Designing a minibinder against rice glucosamine 6-phosphate N-acetyltransferase 2

The target is the probable glucosamine 6-phosphate N-acetyltransferase 2 of Oryza sativa subsp. japonica, and the binder is a 65-residue miniprotein. All structures and binding outcomes here are computed, and none comes from an experiment.

Target sequence: MASTSPEPSTAAAVAETGCSVQIRRLEATDHEKGFVALLSQLSACPDLTASEFAACFADLAALGDDHVILVAEDPAAPESRILATGCLFVERKFLRGGGKVGHVEDVVVDAAARGRGLGLRVVRRLVEIAKEAGCYKVILDCTPELRAYYAKCGFVEKGVQMAIYF

Starting binder: RSVYAYLNYDRESFEAILAELEESGSMSPQSIQVLEDYIDDGDFEDAGEILRDFYESRGLEFRVV

This is the structural model for those sequences.
Amino acid sequence: MASTSPEPSTAAAVAETGCSVQIRRLEATDHEKGFVALLSQLSACPDLTASEFAACFADLAALGDDHVILVAEDPAAPESRILATGCLFVERKFLRGGGKVGHVEDVVVDAAARGRGLGLRVVRRLVEIAKEAGCYKVILDCTPELRAYYAKCGFVEKGVQMAIYF
Amino acid sequence: RSVYAYLNYDRESFEAILAELEESGSMSPQSIQVLEDYIDDGDFEDAGEILRDFYESRGLEFRVV
């Protein structure tokens, strides 16, 4: 339930509600803000104990700036729930004289927070971070129906994903 | 060979097909979230484009009524 004052029901109230959403890096305490439940809307993500989450968080943090998880948090929502997330992995390579390629992964928006453009906001921020890190390109994979969606962030179709599942 | 999906470009029609796609599980979670985002925002042109690509990529026709 929205906790914002009824007085800001004008255009300013709508902007204020959108302005309350903060996009920041994942923190260890985000387990308590529904982060795992959010990921489960994307793919299999069984719940973790607090100690299991902390261990996974520490392992990923050890990758430093080559692994960035962003979250969209609404401080005005109950418990400052995480409403969206996305990941950037920076692949280091010998090509392009030791170049870098950004990979956008695991983009999900909470079902209750749809209609607010949070997905594209998260992706755009990940692309900016990749550019700031010196990546010469950023890539992702998507189903065909999402080509126009990611085109809004500047992505163009380049190929097809190939996968082996174990 | 083709299965048709007919859609009026209004909120009620888009919400009905979104509910069917969610219930059937035929559309990926990522595509569902984007489609729902456009429908909730009232961006029916973009929502329609997603549906067109979805059905056409599977050999089905998508038509506006």

The site takes in target residues S40 to S43, loops at V107 to V109, A111 and R114 to G117, and a mostly helical stretch from T143 to K152. The starting binder lays its second helix across this surface, while its third helix meets the stretch from P144 to K152. Each round makes one or more swaps in the binder and is compared with the parent, the best design up to that point.

Round 1 makes D40Q in the second helix, and predicted affinity is far higher. The aspartate only grazes target R114 and G115, whereas the glutamine rests against both, and binder D37 gains a hydrogen bond to the backbone of target G117. A longer, neutral side chain may settle more easily on this loop beside the binder's other acids. The variant becomes the parent.

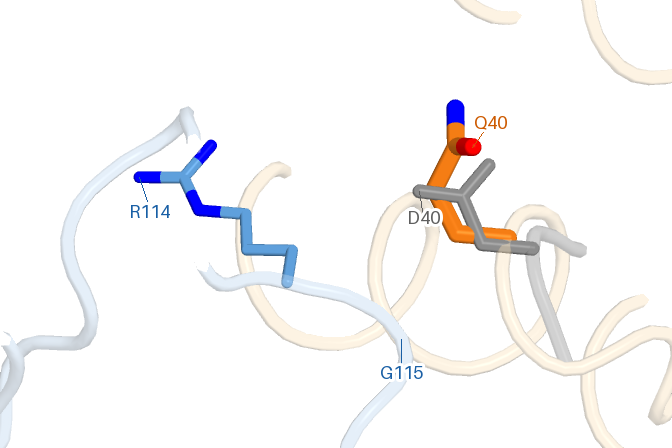
D40Q beside R114 and G115, with the old side chain gray, the new one orange and target residues blue. Throughout, dashed lines are the polar contacts of just the one model drawn; some don't hold up in repeat predictions, and the text doesn't count them.

Round 2 combines P29R and Q33M in the same helix, and the design ranks better. R29 keeps the proline's contact with target L42 and adds a hydrogen bond to the backbone of target S40. M33 trades the glutamine's backbone hydrogen bonds for packing across target V107, V108 and V109, and still touches R114. Binder Q30 moves from target L42 to L146, hydrogen bonding to V107 and Y150, while binder D37 loses its bond to G117. Methionine plausibly suits the valine-rich surface, but either swap could supply the gain. Both are kept.

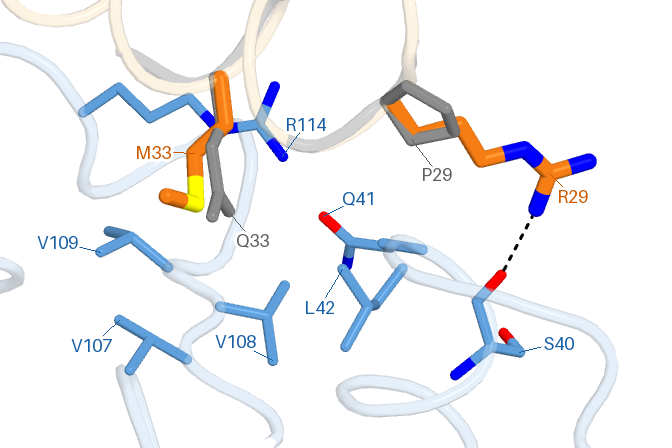
P29R and Q33M with target S40 to L42, V107 to V109 and R114.

Round 3 tries M33N with Q40M, and the predicted effect is strongly negative. The variant cannot be placed reliably on the target, so its contacts are unknown. Asparagine is probably too short and polar to replace methionine on the target's valines, although position 40, beside target R114, changes too. The parent stays.

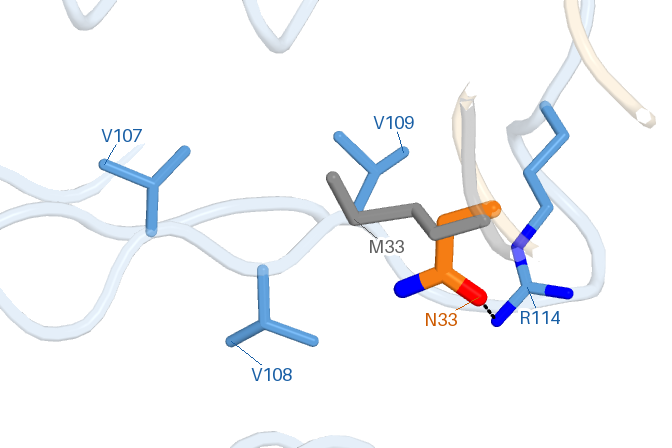
M33N beside target V107, V108, V109 and R114.

Round 4 makes Q30E alone, which ranks about level with the parent. Glutamate keeps the contact with target L146 and the hydrogen bond to Y150, and also leans on that tyrosine. It gives up the bond to the V107 backbone, which appears dispensable. The swap is not adopted.

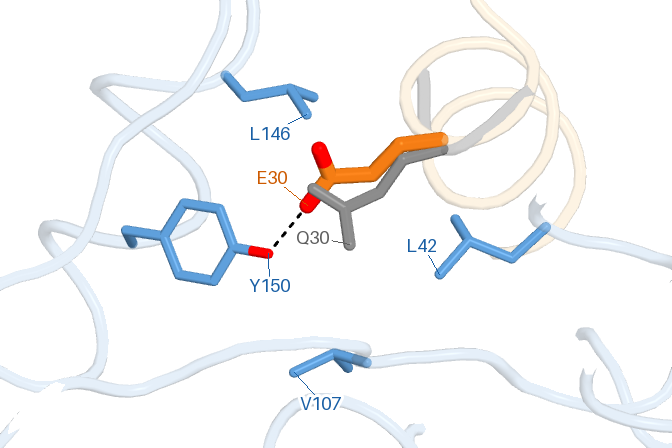
Q30E among target L42, V107, L146 and Y150.

Round 5 brings together Q30A, M33V and V34I, and scores far below the parent. No dependable binding arrangement emerges. Alanine cannot make the hydrogen bond to target Y150, valine has less reach than methionine toward V107 to V109, and isoleucine adds bulk where binder V34 meets L146 and Y149. Any of these could be responsible, and all are dropped.

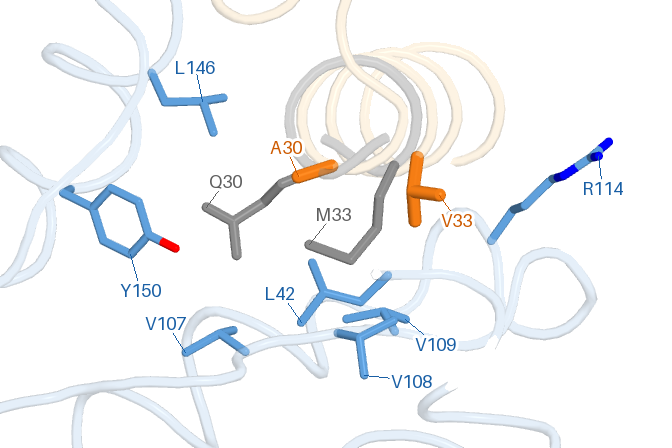
Q30A and M33V with target L42, V107 to V109, R114, L146 and Y150.

In round 6, R29M with D37Y is predicted to weaken binding greatly. Again the binder's placement is uncertain. In the parent, R29 hydrogen bonds to the backbone of target S40, and D37 to that of G115 and R116. Methionine cannot donate the arginine's bond, and a tyrosine ring seems ill suited to a loop that holds a small carboxylate. The two effects cannot be separated, and neither swap is kept.

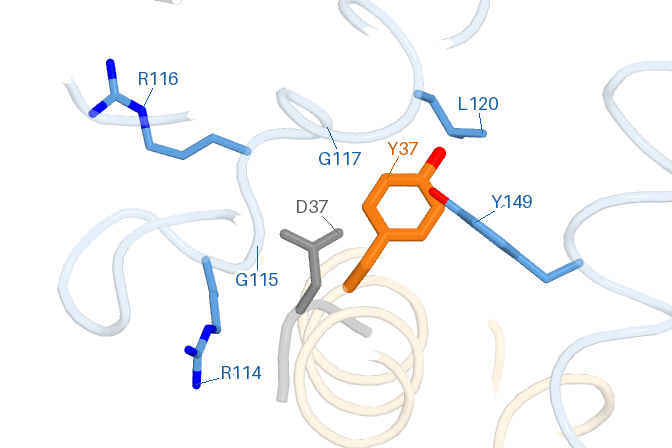
D37Y with target R114 to G117, L120 and Y149.

Round 7 pairs E36D in the second helix with I50L in the third, and predicted affinity is higher. D36 retains the packing and salt bridge with target R114, and L50 lies against target E145 as the isoleucine does. Binder D37 loses its packing on G115 and its bond to R116, and binder E49 draws away from A148. These contacts do not explain the gain. Both swaps pass into the new parent.

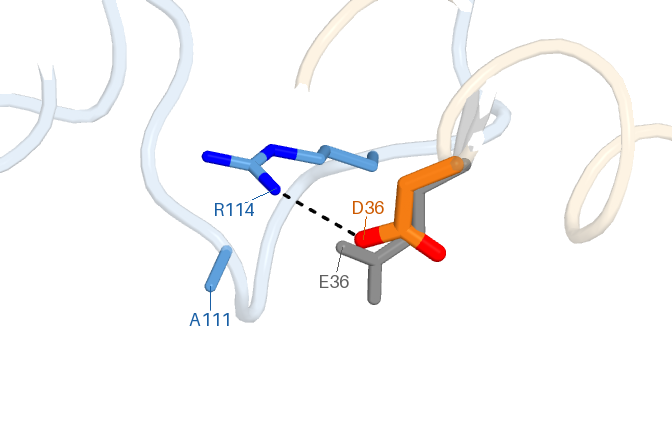
E36D beside target A111 and R114.

Round 8 tests M33Q with Q40M, and the result ranks worse. Q33 recovers its hydrogen bonds to the backbone of target V107 and V109, while binder Q30 loses its own bond to V107 and touches L42 again. M40 sits against R114 just as glutamine does. The contacts change most around position 33, hinting that nonpolar packing there is worth more than hydrogen bonds, though the swap is not isolated. The parent is unchanged.

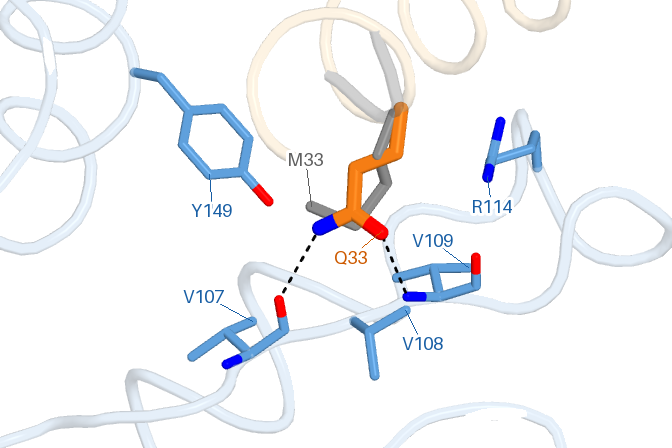
M33Q with target V107 to V109, R114 and Y149.

Round 9 makes V3R in the binder's first strand, and the predicted effect is neutral. Neither residue holds a lasting contact with the target, so the added charge has no evident partner there. V3 remains.

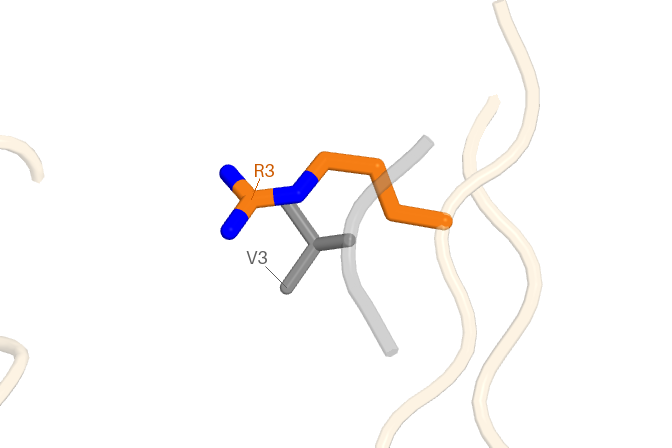
V3R, with no target residue near enough to be shown.

Round 10 introduces Q30E, D37E and D41A, and the combination scores above the parent. E30 keeps target L146 and Y150 but drops the bond to V107. Where D37 bonds only to the backbone of target G115, the longer E37 bonds to G115, R116 and G117 and packs against G115, much as expected of a carboxylate facing a run of backbone amides. A41 touches G115 as the aspartate does, with the charge removed. Q30E is neutral alone in round 4, but this round cannot divide the credit. All three swaps are carried forward.

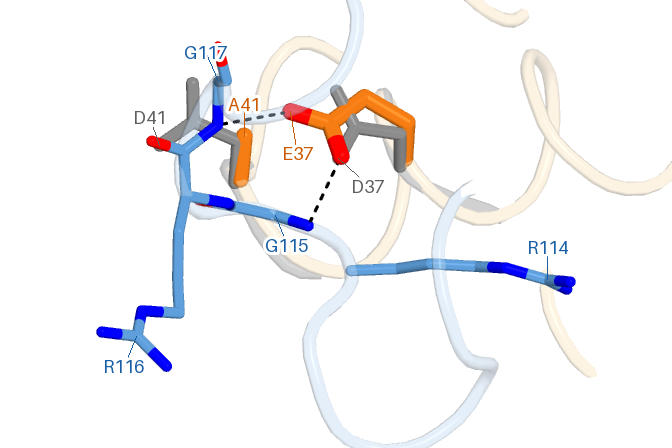
D37E and D41A beside target R114, G115, R116 and G117.

Round 11 combines A5V with the reversal E37D, and predicted affinity is essentially unchanged. Position 5, in the first strand, stays clear of the target. D37 falls back to bonding with target G115 alone, which suggests that glutamate's wider network adds little. The parent keeps A5 and E37.

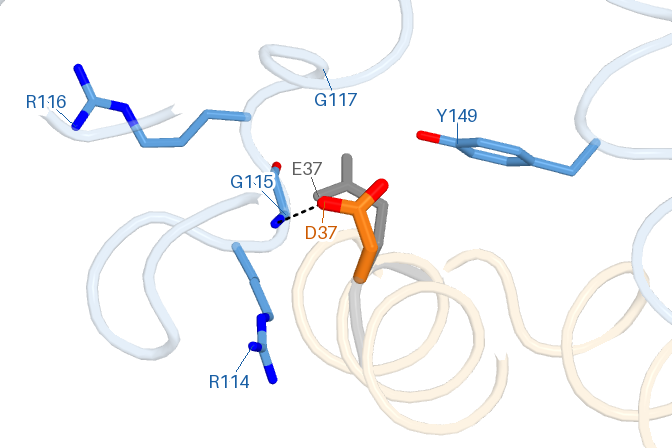
E37D with target R114 to G117 and Y149.

Round 12 makes I17M in the first helix and F62L in the second strand, and the design ranks alongside the parent. Neither position engages the target before or after. Binder L50 picks up a contact with target L146, to no evident benefit, and the swaps are set aside.

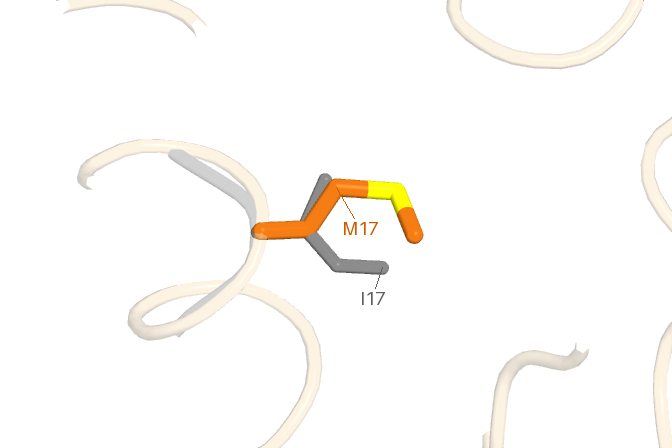
I17M, with no target residue within drawing range.

Round 13 tries Y38F with E49D, and the predicted effect is negligible. Phenylalanine lies against target Y149 and K152 as tyrosine does, so the hydroxyl appears unnecessary. Shortening E49, in the third helix, removes only a glancing contact with target A148. The parent stands.

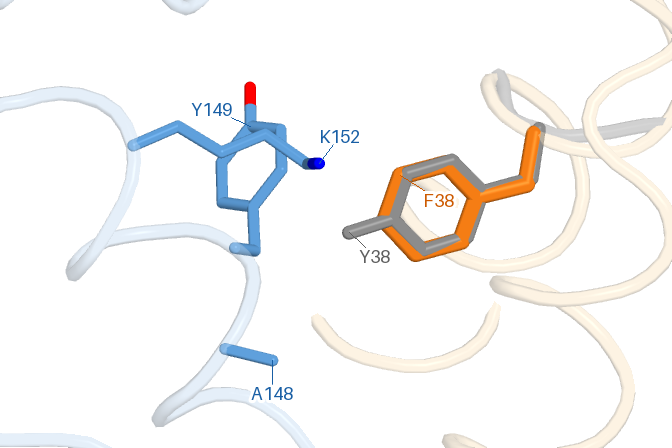
Y38F beside target A148, Y149 and K152.

Round 14 applies S31E, Q40Y and S57D, and predicted affinity is far lower. The variant has no trustworthy position on the target. In the parent, S31 hydrogen bonds to target T143 and E145, so glutamate would put a larger, like-charged group next to E145. D57 would add another acid near target P144, and Y40 a bulky ring beside R114. Repulsion is a reasonable but unproven explanation, and all three are discarded.

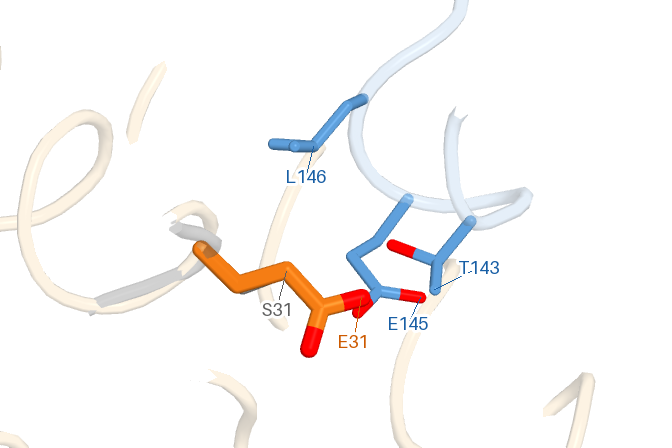
S31E, overlaid on the parent's pose, with target T143, E145 and L146.

In round 15, D36R with R58Y ranks far worse. R36 replaces the salt bridge to target R114 with a positive charge close to that arginine. Y58, in the third helix, loses the salt bridge to target E145 and finds no stable contact in its place. Charge pairing probably matters at one or both positions, and the parent retains D36 and R58.

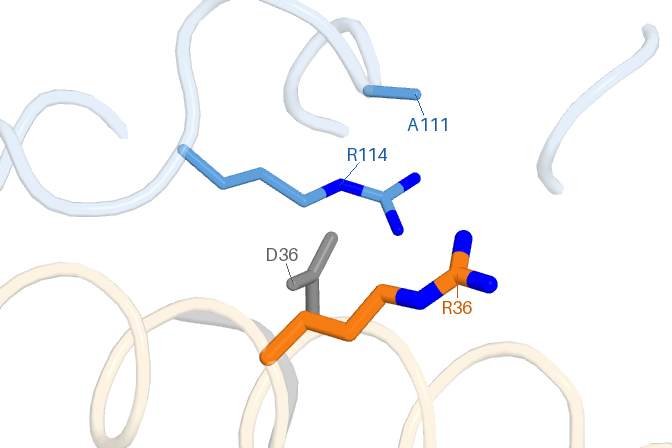
D36R beside target A111 and R114.

Round 16 makes A5V by itself and scores about the same as the parent. The strand seems to accept the larger side chain, which, like alanine, forms no persistent target contact. It is not kept.

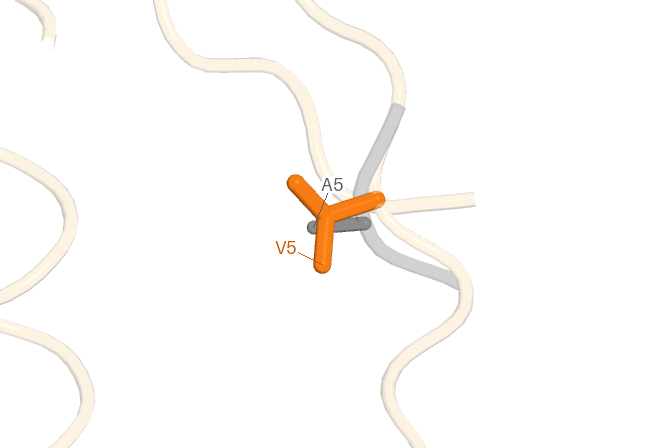
A5V, with no target residue close enough to appear.

Round 17 makes L50F, which is predicted neither to strengthen nor to weaken binding appreciably. The ring rests against target E145 as leucine does and finds no new partner. There appears to be room for extra bulk but no reward for it, so L50 stays.

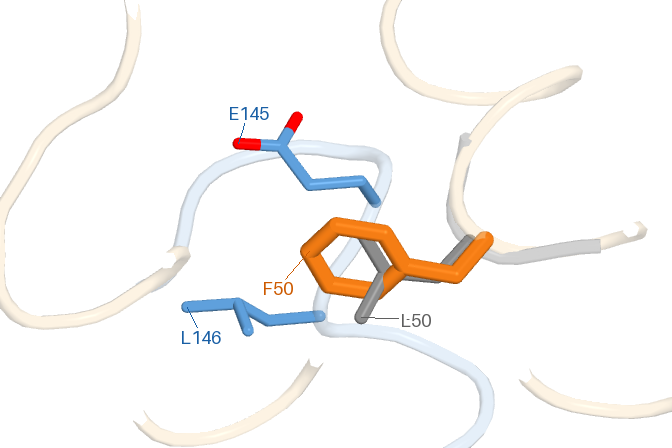
L50F beside target E145 and L146.

Round 18 pairs Q40M with D46E, and predicted affinity holds roughly steady. M40 maintains the packing on target R114. In the third helix, E46 only brushes target K152, where D46 forms a salt bridge, and binder Y38 loses contact with Y149. Neither swap is adopted. The apparent tolerance of M40 points to position 33 as the likelier cause of the losses in rounds 3 and 8.

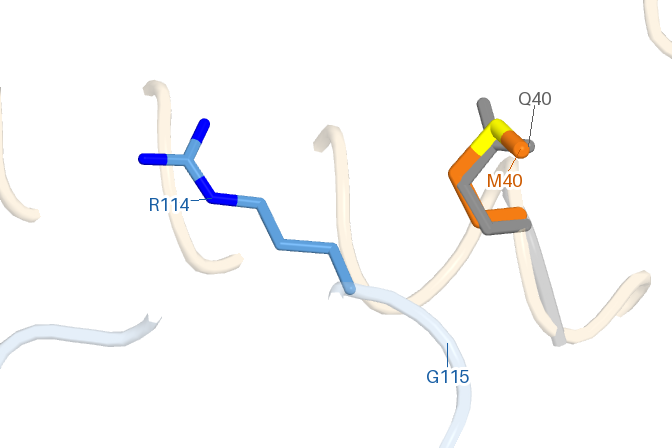
Q40M beside target R114 and G115.

Round 19 makes E37D alone, and the variant ranks about even with the parent. Aspartate again keeps only its bond to the backbone of target G115, while binder L50 gains a contact with L146. E37 remains, though either acid evidently serves. With Q30E also neutral alone, the gain in round 10 may come from D41A or from the combination, but D41A is never tested by itself.

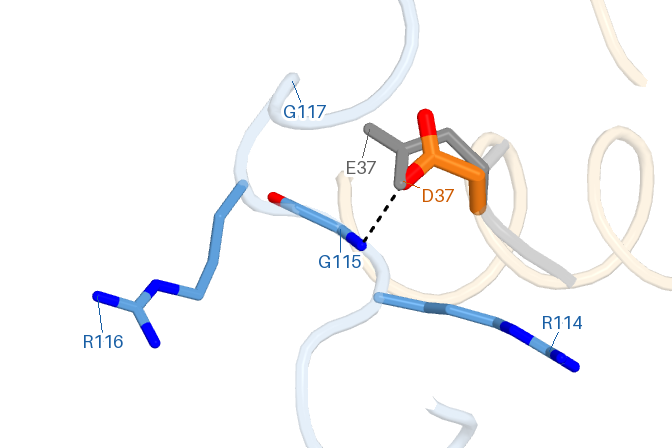
E37D beside target R114, G115, R116 and G117.

The best design overall is the one from round 10, carrying P29R, Q30E, Q33M, E36D, D37E, D40Q, D41A and I50L. It ranks far better than the start, and its interface is predicted with confidence.

Final binder: RSVYAYLNYDRESFEAILAELEESGSMSRESIMVLDEYIQAGDFEDAGELLRDFYESRGLEFRVV

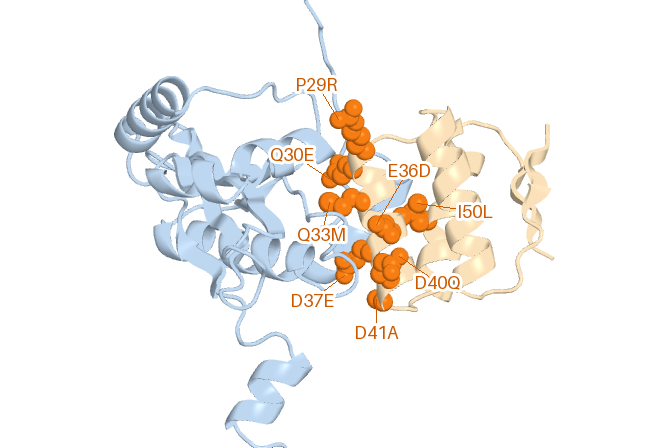
The whole final complex, with the target pale blue, the binder pale orange and side chains that differ from the start as orange spheres.

The predictions favor a binder whose second helix carries most of the interface. Along the target's R114 to G117 loop, they favor aspartate at binder position 36 to pair with R114, either acid at 37 to meet the backbone, and a long neutral side chain at 40. Glutamine in place of aspartate at 40 is the clearest single gain, and methionine also seems acceptable. Alanine at 41 belongs to the best combination. Position 33 appears to prefer methionine against target V107 to V109, and 30 takes glutamine or glutamate to bond with target Y150.

The best design also uses R29 against target S40 and L42, V34 against L146 and Y149, and an aromatic ring at 38 against Y149 and K152. Around target E145 it places the small hydrogen-bonding S31, the positive R58 and a nonpolar residue at 50, supported by D53 and F54. The salt bridge from binder D46 to target K152 looks expendable, and the swaps tried away from the interface bring no predicted gain.

The predictions argue against returning to aspartate at 40. More tentatively, since these swaps come only in groups, they disfavor short or polar side chains at 33, alanine at 30, tyrosine at 37, a positive charge facing target R114, added acids near target E145, and the loss of either binder arginine at 29 or 58.